Student: The target is the ribosomal processing cysteine protease Prp from Clostridia: MTTVEVYRGPDGLLRGFRAQGHAGAGTSGRDIVCAAVSALTQTAVNALETVAGVQTHPTVDEDAGLLECVLPQGLDAQRARTADIVLRTVRQGLMDIQTSYPRHVRVLLKEWR

The starting antibody Fv, numbered sequentially along each chain, is: VH: EVKLLESGPGLVQPSQTLSLTCTVSGFSLNSGLFSWVRQPPGKGLEWIAAISSKGDEYYNSALKSRLSINRDTSKSQVFLKMNSLQTEDTAIYFCTRLEKIRQYFYWGPGTMVTVSS VL: DIQMTQSPPSLSASLGDKVTITCQASQDVKILLAWYQQKPGKAPRQLIRYASLSLLGTPSRFSGSGSGRDFSFSISNVASEDIASYYCLQNREGFTFGAGTKLEIK

Modelled complex:
């Protein structure tokens, strides 16, 4: 089971995500699902920089299967909106995987404090 | 803020063992790949060794017989030992960290090591 | 080990010129190649990641291209602050720097 928590700030804009538990899916079908989630989450990290112009400092723990990426404080409105679009696009992709593989992927929306 | 800070003996004699410490702040040692890179005066950059977040060790094959890389995750420190020092080992030694997803390298300021009688 | 052959070892350019530096890998490194600028007495500064993607803060006159084994780095409109040594670095298997290219202004 891979769980992706997507963070939403008080202004309604997405602030980041935490993907965890992608290790241990078991079969070659599992490998495809883990690869798809990894591609989307790593794309989010890179696209926040290349598309939104937002530098991030992702947290990775390979043994725990963790990737977390949170936007910095104090973004101007344009970069915050562009980052939100990137994150919403990635969330949509993760939800599409969840629809196809509901026992392997869970996508949650979580308030950012 | 991300910081890597090297510390070492400065001056050592030939045949002795070099011990270097990289003190890491702003990152966990359980993410990224930490490396040592050296640069002799007036010469190019040479990668020496690396240690992964899992503790896997990688060495420059030309130097491997003299090298040992280790870490202490509780102290956020990465260590390099190099045996049988020669004057050709005189260089600035840098600690680096690779963040693999973005392919960003973080560098310390380096520490000068002089091998001289 | 993967070897990186960087050329030329030195360049002399006039202000406003375009210059190109190349690196060739002994094996396929995909796009896991970085470009660095190093000024005397300083740590290297990364300019390019993934062979062609500029870091935030890299001037737009710097560019990289290539994949696999053949890579190029170009400086358009060379300025006096570009006097430095430049290095490629592969990180697909271990780490290997090119030998470096020293850029001087005429």

Tutor: All structures and binding effects here are computed estimates, untested by experiment.

Student: Does S to G at heavy position 53 hurt binding?

Tutor: No, it is predicted to help. This CDR-H2 serine only grazes target E62, and glycine makes no lasting contact. The contacts don't explain the gain, though the loop may benefit from extra room or flexibility. This mutant becomes the baseline.

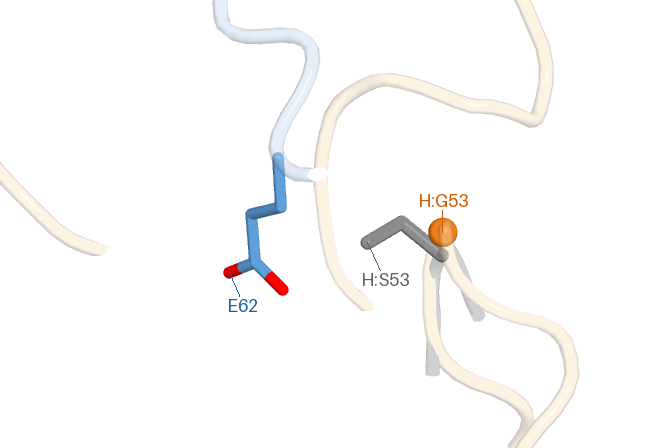
S to G at heavy position 53 near target E62, with the old side chain gray, the new one orange and target residues blue. Throughout, dashed lines are the polar contacts of just the one model drawn; some don't hold up in repeat predictions, and the text doesn't count them.

Student: How is the favourability of binding affected by R to I at light position 49?

Tutor: It drops sharply in the prediction. This framework arginine hydrogen-bonds to target N46 and forms a salt bridge with target E49. Isoleucine can do neither, which may be why the mutant has no reliable docked position. The baseline keeps arginine.

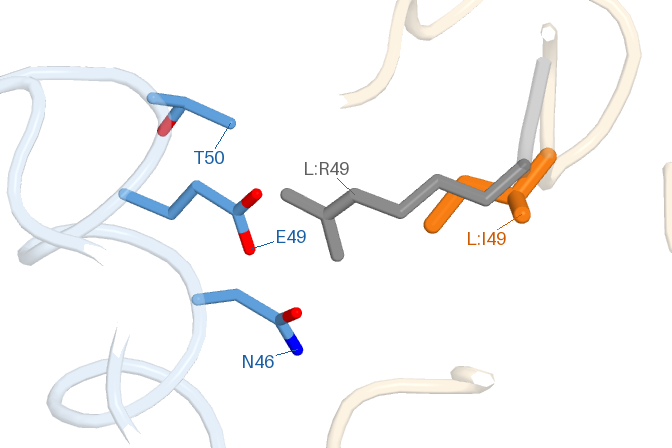
R to I at light position 49, laid onto the baseline pose, with target N46, E49 and T50.

Student: What happens to binding with K to S at heavy position 54?

Tutor: Predicted binding stays about level. The CDR-H2 lysine rests against target E62 and D63 and pairs with the charge of E62, while serine just brushes both. That salt bridge seems dispensable, perhaps because water competes for it. With no clear gain, lysine stays.

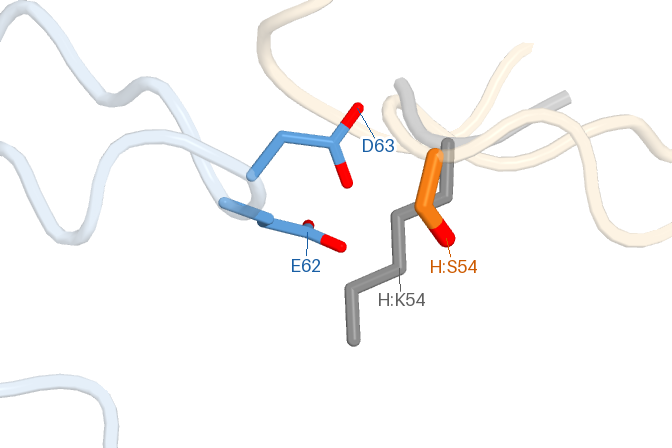
K to S at heavy position 54, with target E62 and D63.

Student: Does Y to W at heavy position 106, together with Y to E at light position 50, hurt binding?

Tutor: Yes, the predicted loss is large. Heavy Y106, in CDR-H3, lies against target H57 and hydrogen-bonds to it, while light Y50, in CDR-L2, skims target N46. The mutant cannot be placed with confidence. Tryptophan lacks the hydroxyl, and glutamate adds negative charge near an already acidic patch, so either could be responsible. Neither is kept.

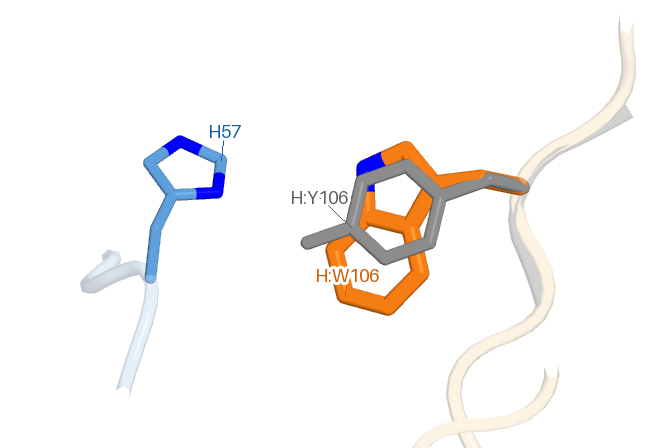
Y to W at heavy position 106, with target H57.

Student: How does binding respond to S to T at heavy position 31 plus I to L at heavy position 101?

Tutor: Its computed favourability falls steeply. Heavy S31, in CDR-H1, hydrogen-bonds to the backbone of target V60. Heavy I101, in CDR-H3, nestles against target Q42, V45 and L67, and its backbone hydrogen-bonds to target N46. The mutant has no dependable pose. Leucine's different branching may fit poorly, or threonine's extra methyl may crowd target V60, but this pair can't separate the two. Both are dropped.

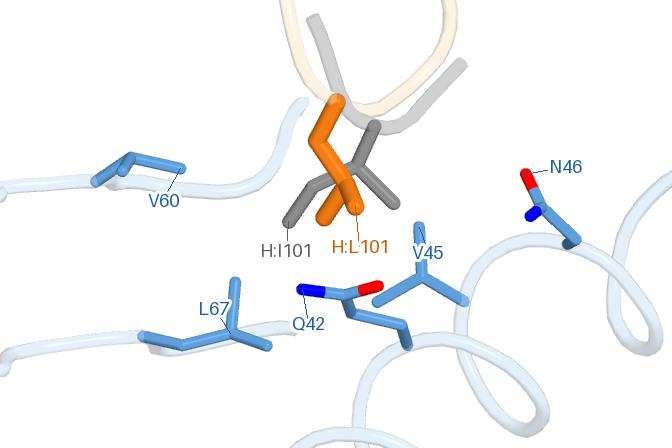
I to L at heavy position 101, with target Q42, V45, N46, V60 and L67.

Student: What happens when the binder carries E to Y at heavy position 99?

Tutor: Binding is expected to deteriorate badly. The CDR-H3 glutamate sits against target P58, and with tyrosine no convincing complex emerges. The ring may be too bulky, or glutamate may help shape the loop. Glutamate stays.

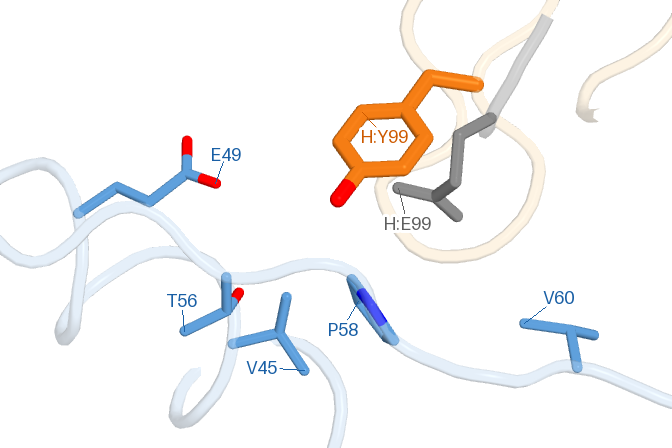
E to Y at heavy position 99, with target V45, E49, T56, P58 and V60.

Student: Does R to I at light position 49 hurt when combined with L to V at light position 53?

Tutor: Yes, predicted binding is much worse. Light R49 again gives up its bonds to target N46 and E49, while light L53, in CDR-L2, had only a glancing contact with target T50. The pose becomes uncertain, as with isoleucine alone, so we learn little about valine except that it offers no rescue. The baseline stands.

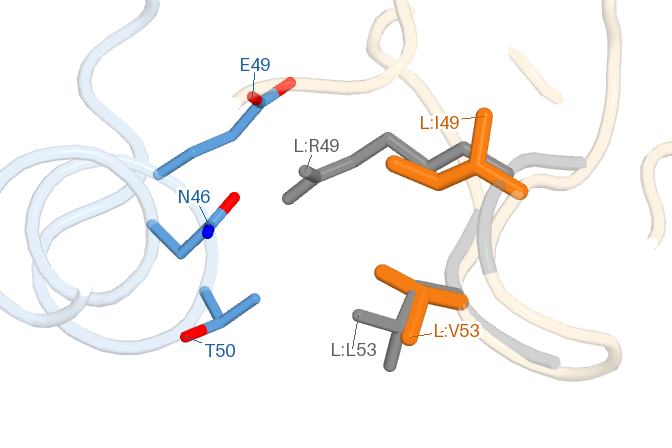
R to I at light position 49 and L to V at light position 53, laid onto the baseline pose, with target N46, E49 and T50.

Student: How is favourability affected by Q to N at heavy position 103?

Tutor: It is essentially unaffected in the prediction. Although this position is in CDR-H3, neither amide makes a persistent target contact, which probably explains why shortening it matters little. The baseline keeps glutamine.

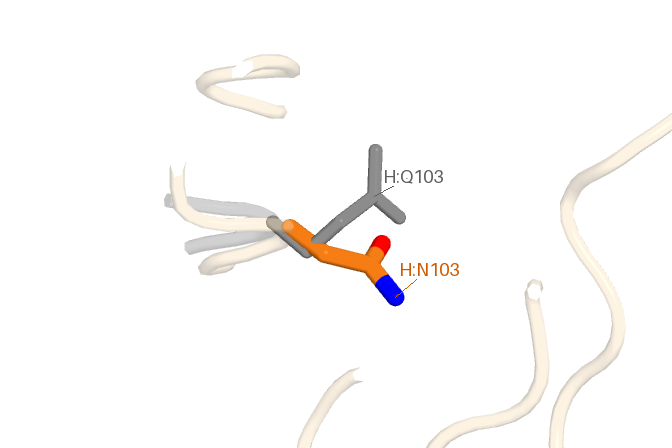
Q to N at heavy position 103, with no target residue close enough to draw.

Student: What happens to binding with I to H at heavy position 101?

Tutor: It is predicted to weaken greatly. Isoleucine fits against target Q42, V45 and L67, whereas histidine leaves the docking unresolved. A flat, polar ring is probably a poor match for that largely hydrophobic patch. Isoleucine stays.

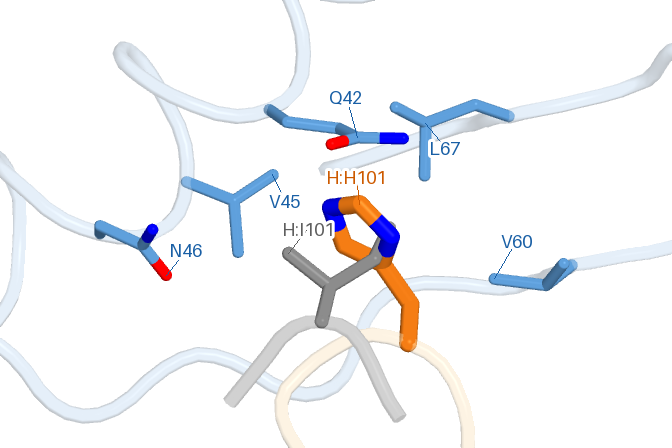
I to H at heavy position 101, with target Q42, V45, N46, V60 and L67.

Student: Does K to P at heavy position 54, along with E to D at heavy position 99, hurt binding?

Tutor: Yes, severely, according to the prediction. The lysine met target E62 and D63, the glutamate met target P58, and the mutant has no trustworthy pose. Since serine was tolerated at heavy 54, losing the charge is an unlikely cause. Proline may distort the loop, or aspartate may be too short. Neither is carried forward.

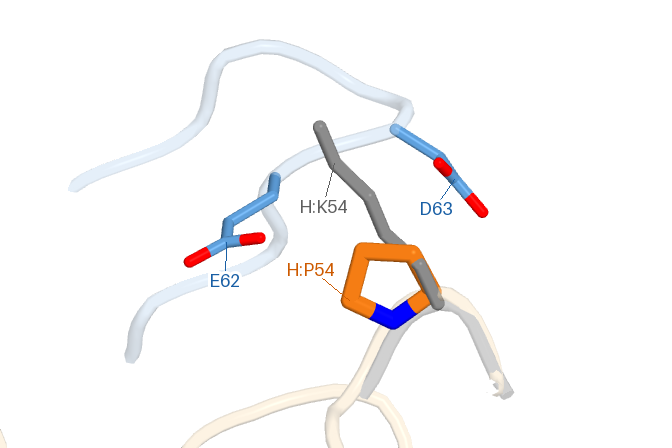
K to P at heavy position 54, laid onto the baseline pose, with target E62 and D63.

Student: How is favourability affected by R to K at light position 49?

Tutor: The computed value goes down a long way. Lysine keeps the positive charge, yet no well-defined complex forms. Taken with isoleucine, this suggests that engaging target N46 and E49 together takes arginine's reach and its several hydrogen-bond donors. Arginine remains.

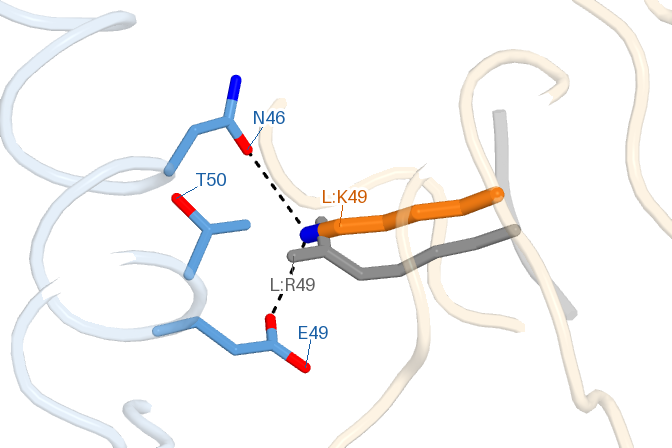
R to K at light position 49, with target N46, E49 and T50.

Student: What happens when the binder carries L to G at light position 56?

Tutor: Predicted binding deteriorates greatly. This CDR-L2 leucine covers target E49, G53 and Q55, while glycine holds no stable contact. Removing the side chain presumably leaves that surface unfilled. The mutant is set aside.

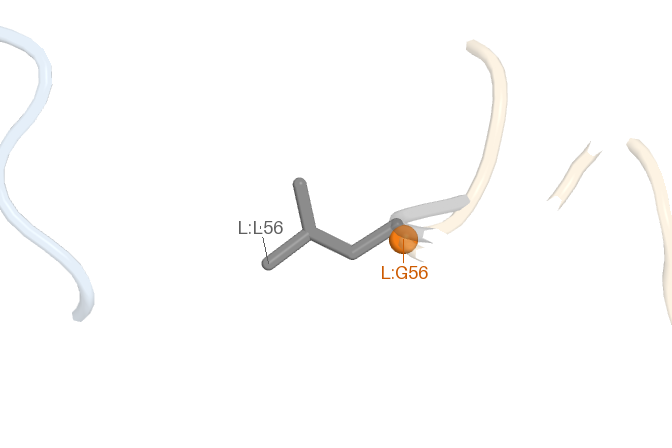
L to G at light position 56, with the baseline binder laid onto the mutant's pose and no target residue close enough to draw.

Student: Does L to F at light position 56 hurt binding?

Tutor: No, modelled binding improves. Phenylalanine lies on the same target residues, E49, G53 and Q55, and its broad ring may cover them better, particularly where the target's glycine leaves backbone exposed. Elsewhere, heavy S31 now presses against target V60, and heavy E99 loses its contact with target P58. This is the new baseline.

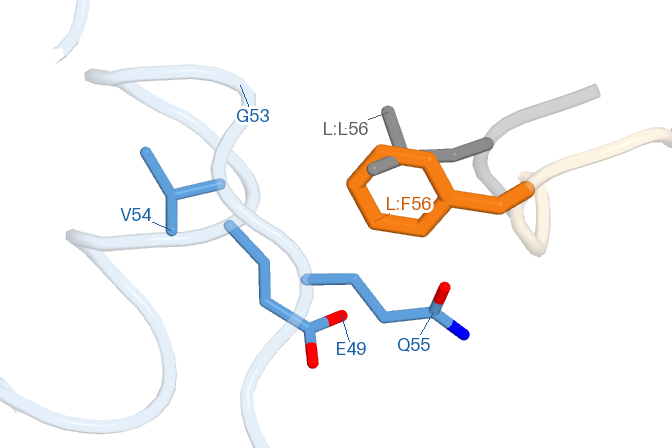
L to F at light position 56, with target E49, G53, V54 and Q55.

Student: How is favourability affected by S to G at heavy position 31 with K to R at light position 30?

Tutor: It goes up in the prediction. Glycine gives up serine's hydrogen bond and most of its contact with target V60, but neighbouring heavy N30 now settles against target D61. Light position 30, in CDR-L1, has no regular target contact with either side chain. CDR-H1 may be seating itself better, although neither mutation can be credited alone. Both join the baseline.

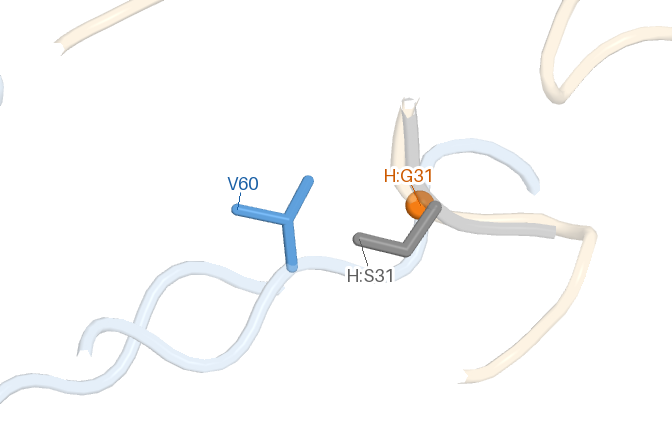
S to G at heavy position 31, with target V60.

Student: What happens to binding with G to R at heavy position 53?

Tutor: It is predicted to get far worse. Glycine hardly reaches target E62, while arginine lies against it and forms a salt bridge. However, heavy N30 loses its backbone-to-backbone hydrogen bond with target E62, and heavy K54 stops packing there. The bulky side chain seems to displace more than it adds, consistent with glycine also beating serine. Glycine stays.

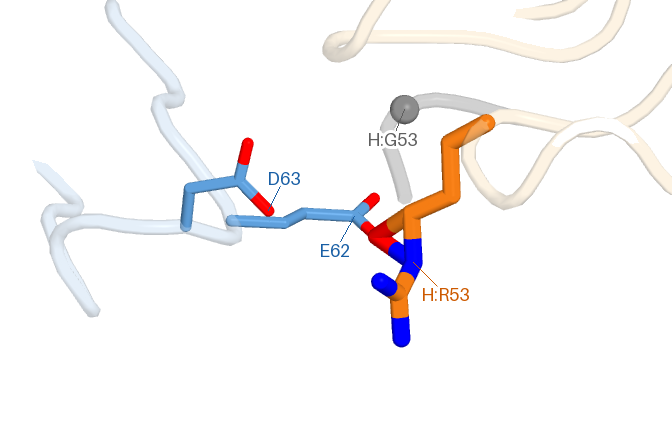
G to R at heavy position 53, with target E62 and D63.

Student: Which design comes out best overall?

Tutor: The one with S to G at heavy positions 31 and 53, K to R at light position 30 and L to F at light position 56. Its modelled interface is confident, and its predicted binding is far better than the start's. Its sequence is: VH: EVKLLESGPGLVQPSQTLSLTCTVSGFSLNGGLFSWVRQPPGKGLEWIAAISGKGDEYYNSALKSRLSINRDTSKSQVFLKMNSLQTEDTAIYFCTRLEKIRQYFYWGPGTMVTVSS VL: DIQMTQSPPSLSASLGDKVTITCQASQDVRILLAWYQQKPGKAPRQLIRYASLSLFGTPSRFSGSGSGRDFSFSISNVASEDIASYYCLQNREGFTFGAGTKLEIK

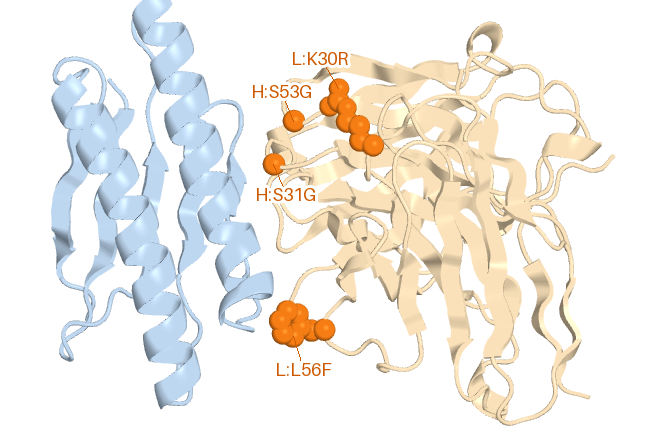
The whole final complex, with the target pale blue, the binder pale orange and side chains that differ from the start as orange spheres.

Student: What does this target want from a binder?

Tutor: The predictions favor isoleucine at heavy 101, against target Q42, V45 and L67, and arginine at light 49, bonding to target N46 and E49. Heavy R102 and Y104, never mutated here, also engage target E49, and R102 reaches target V45, T56 and P58. Light 56 does best with a large hydrophobic side chain, with phenylalanine covering target E49 and G53 through Q55.

Near target D61 and E62, the predictions favor glycine at heavy 53, which appears to leave room for heavy N30 and K54. Glycine is also compatible at heavy 31, while heavy 54 tolerates serine and heavy 103 asparagine.

They argue against replacing light R49, even with lysine, and against histidine at heavy 101, tyrosine at heavy 99, glycine at light 56, or a salt bridge from heavy 53 that costs its neighbours their contacts.